# Editing a minibinder against a DUF3168 protein

The target is a DUF3168 domain-containing protein from a canis group organism. Its binding site is a stretch of tyrosine-rich strands bordered by loops, faced here by a 69-residue minibinder with three helices.

Target sequence: MTNITKEIFNSIIKLFKSNNNLTNTITDIYDVIPNKVSLPYIYIYISNLKTLNTFNSNMLKIQLSCKIYCYQSNTLYTILNLITDLLVNHKSDIPNFEYEIAPEYSYNTNQHNEIAYALLNFTILAKKTHVNTTTN

Starting binder: SIFDRMSPELQERFREVVEEAKRRGDYREAIDNGVQVISAYIAEQGDDRLFGEDEFSELFNYIREVFSQ

The predicted pose of the binder on its target:
């Protein structure tokens, strides 16, 4: 994981952890699954990374995935709505880099016995800002 | 079987967490810990397209078997 990719990834985790409605609904958000968990939880990871480099710019296309595990389907959809609202309203907070979350996200849900779970995918497009960071 | 594909260490951990939950009579603990083991294994595989449906079926079958003893 490149340095900027790690910073963007951590910024997204920080975004999710900043929302009290989300943190009150889940037990935790993990980037590494610990030895003990309690549902509901979110596991977030980078599922794909593509560089689009030109002579004048460095662009990253970062696909992030969230696997969400819950005991109740209404809790699952509450979590999905909170996450997608956060992603739609998000503003970049990393110095010298500009990133945006692509407006398209996708998820699918499933249920097995008492477990409702989902895989949510979204894409981040990032580029390094030039040395004069106040304009275009 | 997902159980046979796991490392010996992960297989032992899977057995331990379910049987410890049975000893405490805590069915919810068995589910939480079993989901942890399955989720960690799927993450190890790096496959973002798997939801673990077959793996969860094996988990619940095993939990039912252990708790019925």
């Amino acid at each position: 994981m490149t340095n900027i990719t790690k910073e963007i990834f951590n910024s997204i985790i920080k975004l999710f952890k900043s929302n009290n409605n989300l943190t009150n609904t889940i037990t935790d958000i993990y980037d590494v699954i610990p030895n003990k968990v309690s549902l509901p939880y979110i596991y977030i990871y980078i599922s794909n990374l593509k560089t689009l480099n030109t002579f004048n710019s460095n662009m990253l296309k970062i696909q992030l995935s969230c696997k969400i595990y819950c005991y109740q389907s209404n809790t699952l959809y509450t979590i999905l709505n909170l996450i997608t609202d956060l992603l739609v309203n998000h503003k970049s907070d990393i110095p010298n880099f500009e990133y945006e979350i692509a407006p398209e996200y996708s998820y699918n849900t499933n249920q097995h016995n008492e477990i409702a779970y989902a895989l949510l995918n979204f894409t981040i497009l990032a580029k390094k800002t030039h040395v004069n960071t106040t304009t275009n | 079987s997902i159980f046979d594909r796991m490392s010996p260490e992960l297989q032992e951990r899977f057995r331990e967490v379910v049987e410890e939950a049975k000893r405490r009579g805590d069915y919810r603990e068995a589910i939480d810990n079993g989901v942890q083991v399955i989720s960690a294994y799927i993450a190890e595989q790096g496959d973002d397209r798997l939801f673990g449906e077959d793996e969860f079926s094996e988990l619940f079958n095993y939990i039912r078997e252990v708790f019925s003893q």

All structures and binding effects here come from computation rather than measurement. Each trial edits the binder, starting from the best design so far.

## Trial 1: alanine 43 to glycine, leucine 50 to glutamate

After these edits, the binder is predicted to hold the target far more loosely. Ala43, in helix 2, rests against the target's Tyr43, while Leu50, in the following loop, grazes its Lys67. The variant has no reliable pose, perhaps because glycine loosens the helix or the loop resists another charge.

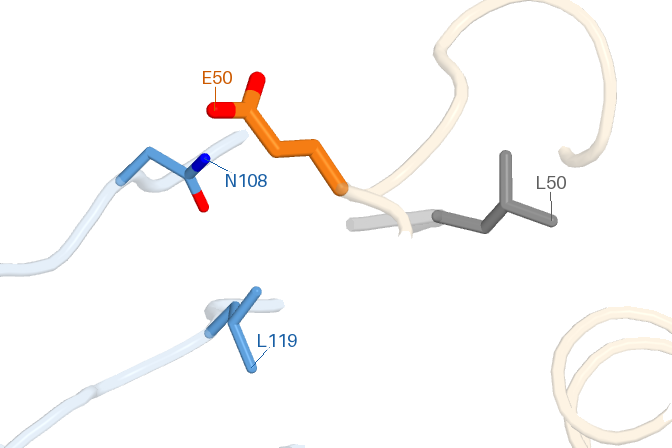
Leucine 50 to glutamate near the target's Asn108 and Leu119, with the old side chain gray, the new one orange and target residues blue. Only one of the repeated predictions is pictured each time, with dashes for its possible hydrogen bonds; a bond that most other predictions lack is treated as absent in the text.

## Trial 2: arginine 49 to phenylalanine, phenylalanine 51 to glutamate

Swapping in this pair leaves a much weaker predicted binder, with no settled pose. In the binder's loop, Arg49 makes no steady contact, but Phe51 lies against the target's Asn108, Tyr117 and Ala118. Burying a charge there is a plausible cause.

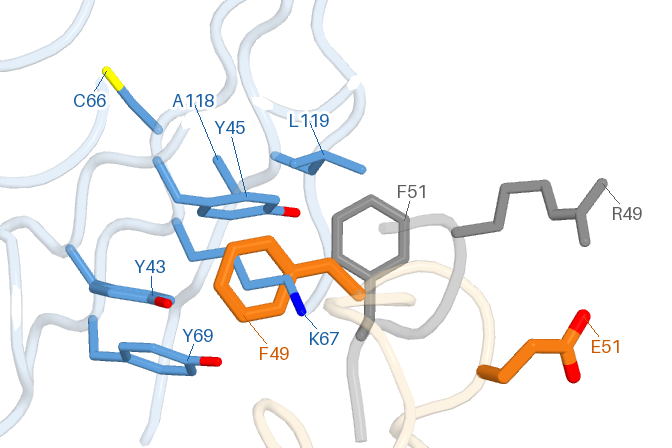
Phenylalanine 49 and glutamate 51, overlaid on the earlier pose near the target's Lys67 and Tyr69.

## Trial 3: glutamine 36 to tyrosine, alanine 40 to methionine

The model says these edits greatly weaken the interface, leaving its geometry uncertain. On helix 2, Gln36 hydrogen-bonds to the target's Pro34 backbone, and Ala40 brushes its Ile33. Two bulkier side chains may crowd that target loop.

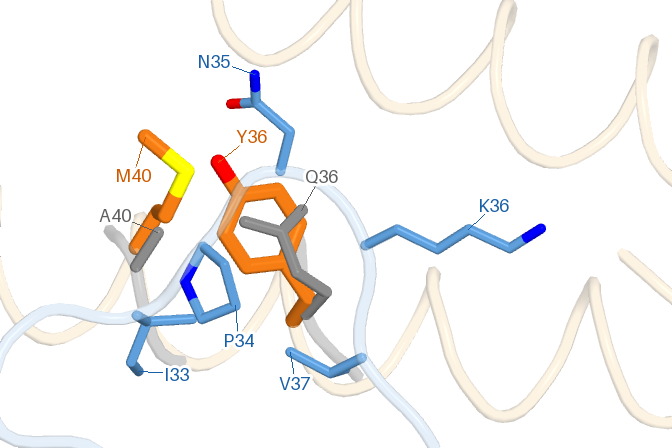
Tyrosine 36 and methionine 40 beside target residues Ile33 to Val37.

## Trial 4: aspartate 48 to glutamate

This variant's predicted interaction loses much of its strength, and no dependable pose emerges. The binder's loop residue Asp48 only skims the target's Tyr45, Ser47, Lys67 and Leu119. Such light contacts do not explain why one extra methylene costs so much.

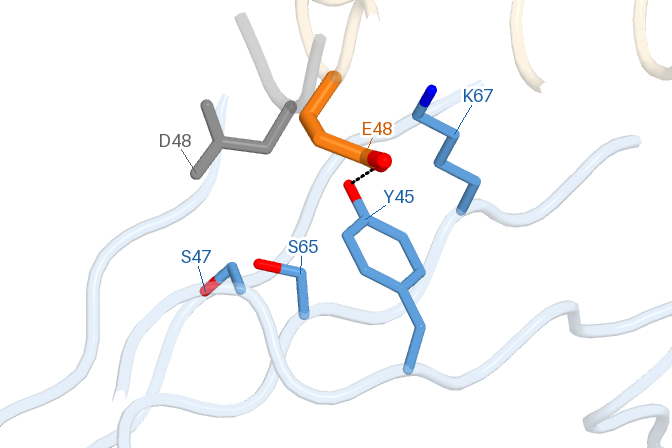
Aspartate 48 to glutamate near the target's Tyr45 and Lys67.

## Trial 5: arginine 28 to glutamate, phenylalanine 60 to leucine

With these edits, the predicted grip is far looser and the placement unclear. Arg28 in helix 2 leans on the target's Tyr71, and Phe60 in helix 3 covers its Asn113 and Ile115. Either shorter replacement could give up useful packing.

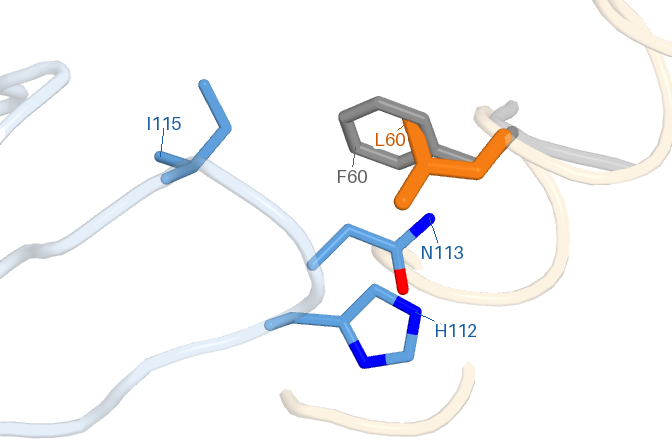
Phenylalanine 60 to leucine, overlaid on the earlier pose near the target's Asn113 and Ile115.

## Trial 6: isoleucine 42 to lysine, phenylalanine 56 to tyrosine

These substitutions are expected to make a much weaker binder, without a clear pose. Ile42 in helix 2 just reaches the target's Lys67, so a lysine might be repelled. Phe56 in helix 3 nestles among the target's Tyr69, His112 and Tyr117, where a hydroxyl may not fit.

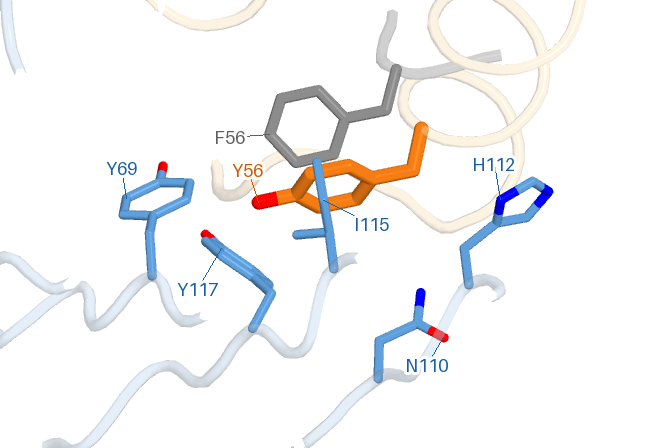
Phenylalanine 56 to tyrosine among the target's Tyr69, His112 and Tyr117.

## Trial 7: phenylalanine 51 to proline

The model says proline strengthens the interface, and it is carried forward. Binder position 51 gives up the target's Asn108 and Ala118, keeps Tyr117, adds Tyr69 and forms a backbone hydrogen bond to Tyr117. The smaller residue probably lets the loop settle closer, although the binder's Ser39 loses its bond to the target's Tyr41.

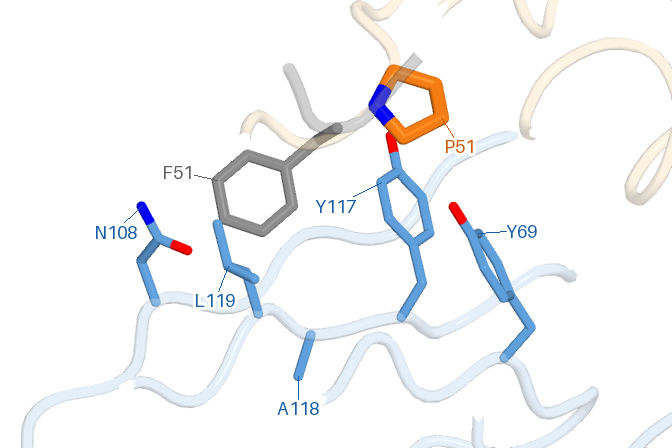
Phenylalanine 51 to proline beside the target's Tyr69 and Tyr117.

## Trial 8: glutamine 36 to glutamate

The glutamate variant's modelled interaction loses strength against the best design so far. It still touches the target's Ile33 and Val37 but drops the hydrogen bond to Pro34. That backbone carbonyl needs a donor, which glutamine's amide supplies and a carboxylate cannot.

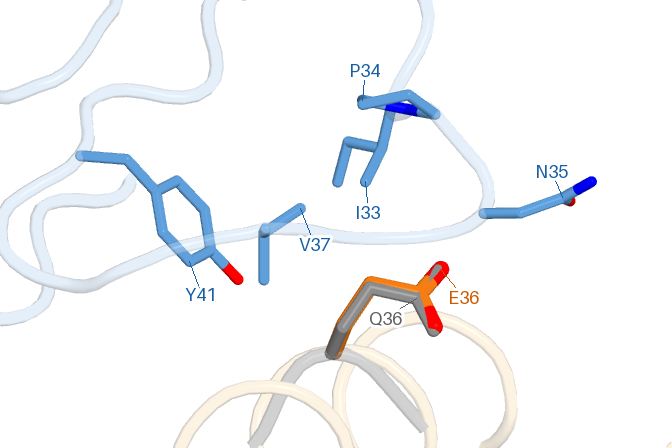
Glutamine 36 to glutamate near the target's Ile33, Pro34 and Val37.

## Trial 9: valine 35 to isoleucine, proline 51 to isoleucine

After these edits, the binder is predicted to hold on more tightly, and both are kept. Ile35 in helix 2 meets the same target residues as valine (Leu39, Tyr69 and Ile115), perhaps filling the space better. Ile51 keeps the backbone bond to the target's Tyr117 and adds one to Tyr69, plausibly through the amide hydrogen that proline lacks. Neither edit can be credited alone.

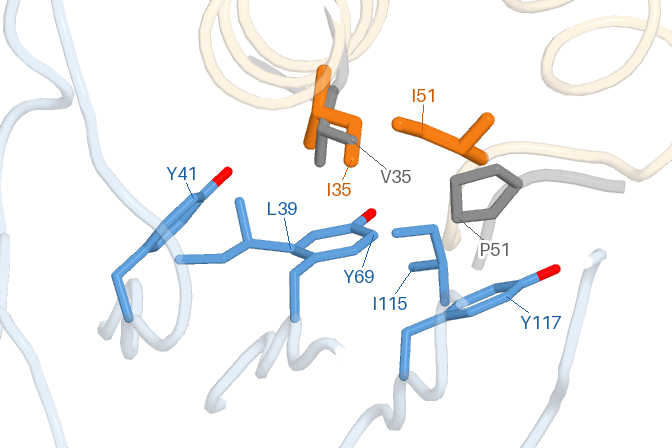
Isoleucines 35 and 51 against the target's Leu39, Tyr69, Ile115 and Tyr117.

## Trial 10: isoleucine 42 to leucine, phenylalanine 56 to methionine

Swapping in this pair gives about an equally good predicted binder, so it is not adopted. Leu42 gains only a glancing contact with the target's Lys67. Met56 keeps the target's His112, Ile115 and Tyr117 but loses Tyr69, suggesting that a flexible nonpolar chain can stand in for the ring.

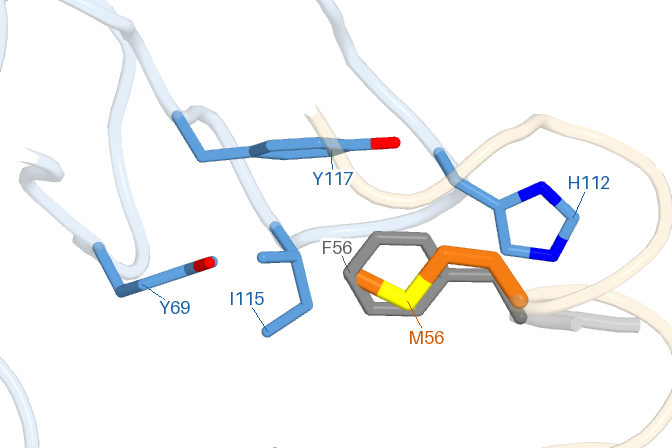
Phenylalanine 56 to methionine among the target's Tyr69, His112, Ile115 and Tyr117.

## Trial 11: asparagine 33 to valine, phenylalanine 56 to glutamate

In the model, these edits severely weaken the interface, and no convincing pose remains. Asn33 in helix 2 hydrogen-bonds to the target's Val37 backbone, which valine's side chain cannot do. Glu56 would also push a charge into the largely hydrophobic patch that Phe56 fills.

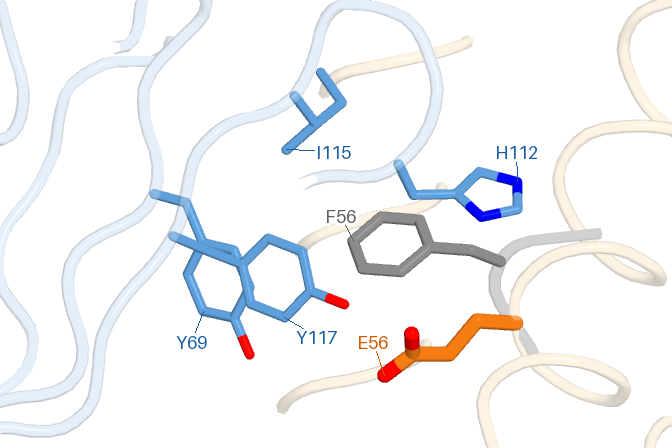
Phenylalanine 56 to glutamate, overlaid on the earlier pose near the target's Ile115 and Tyr117.

## Trial 12: asparagine 33 to leucine, leucine 50 to glutamine

This variant's computed interaction is far weaker. Leu33 still touches the target's Lys36 but loses the bond to Val37. Gln50 gains hydrogen bonds to the target's Asn108 and Asn110 while giving up leucine's packing on Lys67 and Ala118. The new bonds apparently cannot repay the losses, which include backbone-linked bonds from the binder's Asp32 and Ile51.

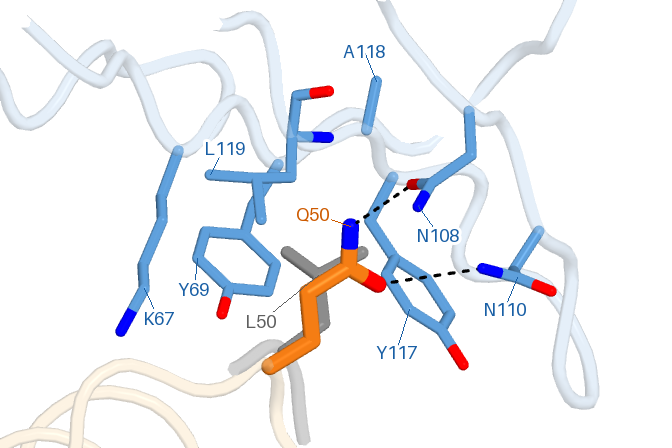
Leucine 50 to glutamine near the target's Asn108, Asn110 and Tyr117.

## Trial 13: phenylalanine 60 to lysine, arginine 64 to phenylalanine

After these helix 3 edits, the expected hold is much looser, with no trustworthy pose. Phe60 covers the target's His112, Asn113 and Ile115, whereas Arg64 hardly reaches Asn113. A ring at 64 probably cannot replace the one lost at 60.

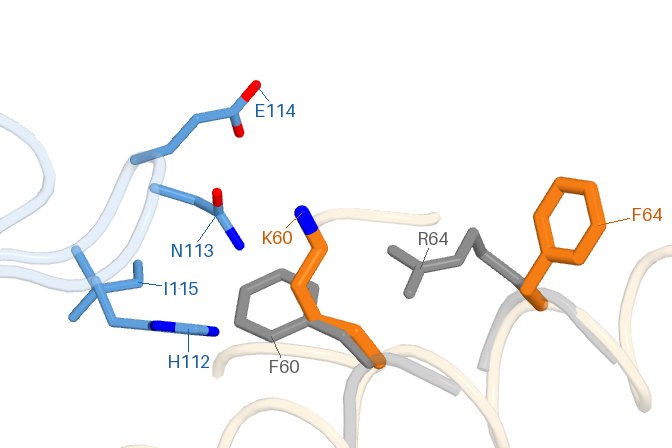
Lysine 60 and phenylalanine 64 beside target residues His112 to Ile115.

## Trial 14: isoleucine 35 to leucine, phenylalanine 56 to tyrosine

These swaps leave a far weaker predicted binder whose position is unresolved. The binder's Ile35 and Phe56 both press on the target's Tyr69 and Ile115, so the edits disturb one shared patch. Tyr56 also featured in trial 6, which casts suspicion on its hydroxyl without isolating it.

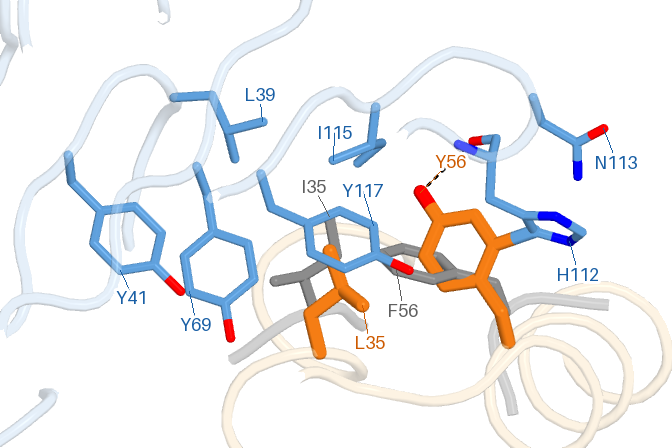
Leucine 35 and tyrosine 56 around the target's Tyr69 and Ile115.

## Trial 15: glutamine 36 to arginine, glutamate 53 to aspartate

The model says this pair strengthens the interface, and both edits are carried forward. Arg36 keeps glutamine's bond to the target's Pro34 backbone and adds one to Ile33, as suits a side chain rich in donors. In helix 3, Asp53 hydrogen-bonds to the target's His112, which glutamate only brushed. The binder's Asp48 also gains a salt bridge with the target's Lys67. Either edit, or both, may be responsible.

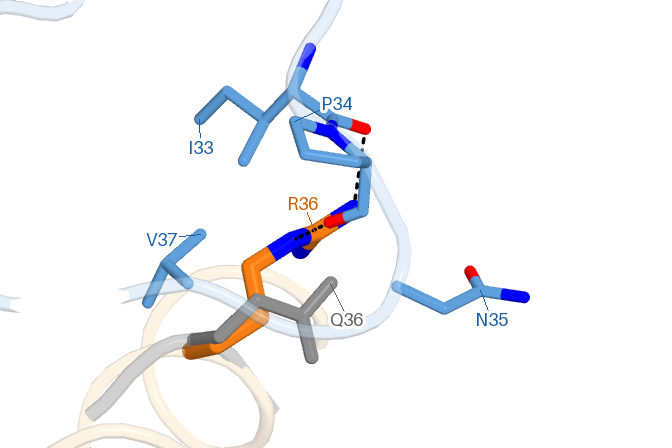
Glutamine 36 to arginine beside the target's Ile33 and Pro34.

## Trial 16: asparagine 33 to arginine

The arginine variant's predicted interaction loses a great deal of strength. Arg33 forfeits the bond to the target's Val37 backbone and only grazes Asn35 and Lys36, while the binder's Glu20 loses its salt bridge to that lysine. Like valine and leucine, arginine seems unable to reproduce asparagine's short polar reach.

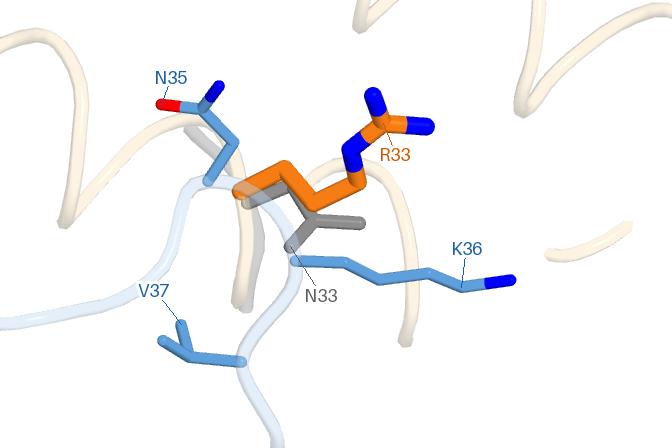
Asparagine 33 to arginine near the target's Asn35, Lys36 and Val37.

## Trial 17: aspartate 32 to tyrosine

After this edit, the modelled hold is far looser and the pose uncertain. Asp32 in helix 2 tucks against the target's Ser38, hydrogen-bonding to the Leu39 backbone and to Tyr71. A large ring probably cannot fit there or make both bonds.

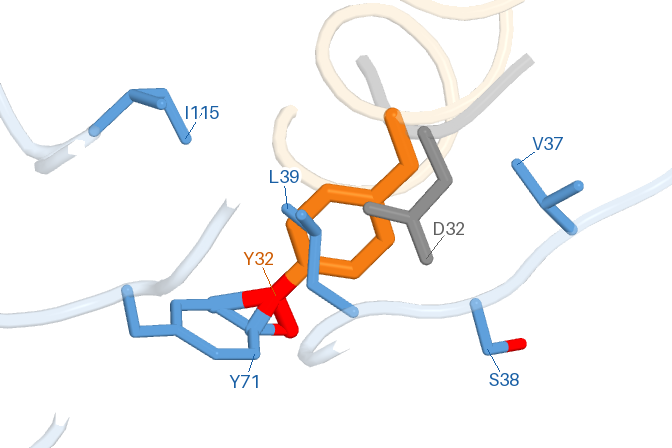
Aspartate 32 to tyrosine near the target's Ser38, Leu39 and Tyr71.

## Trial 18: isoleucine 35 to leucine, leucine 50 to methionine

Swapping in these residues leaves a weaker predicted binder. Leu35 trades the target's Ile115 for Tyr41, and Met50 adds Tyr69 to leucine's contacts. The binder's Ile51 loses its backbone bond to the target's Tyr117, suggesting that even similar nonpolar shapes can shift the loop.

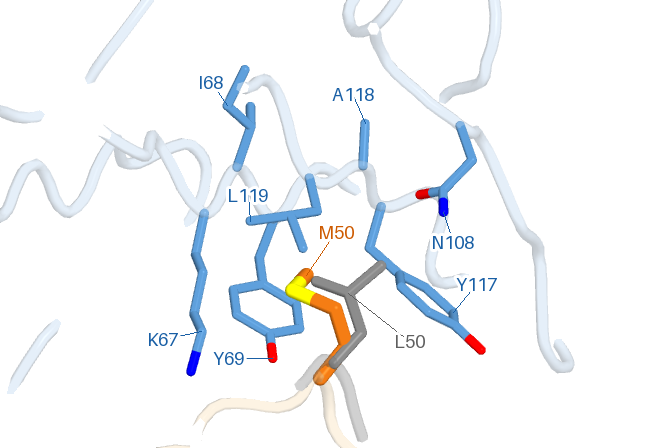
Leucine 50 to methionine near the target's Lys67, Tyr69 and Tyr117.

## The best design and what this target wants

The best design comes from trial 15 and carries Ile35, Arg36, Ile51 and Asp53. It is predicted to bind far better than the start, with a confidently modelled interface.

Final binder: SIFDRMSPELQERFREVVEEAKRRGDYREAIDNGIRVISAYIAEQGDDRLIGDDEFSELFNYIREVFSQ

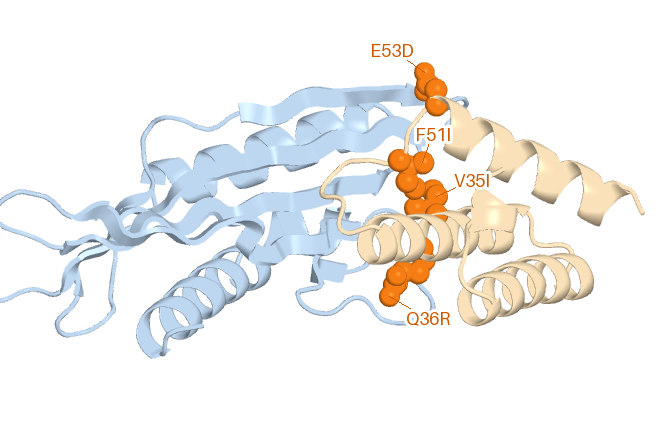
The final complex, with the target pale blue, the binder pale orange and side chains changed from the start as orange spheres.

The predictions favor a nonpolar center over the target's Tyr69, Ile115 and Tyr117: isoleucine at binder positions 35 and 51, leucine at 50, and phenylalanine at 56 and 60. Methionine appears tolerable at 56. Around that center, they favor Asp32, Asn33 and a donor such as Arg36 to bond with the backbone of the target's Ile33 to Leu39 loop. The binder's Asp48 and Asp53 pair with the target's Lys67 and His112.

Single edits argue against tyrosine at 32, arginine at 33, and glutamate at 36 or 48. Paired edits, less conclusively, warn against leucine at 35 and against polar or charged side chains at 50, 51, 56 and 60.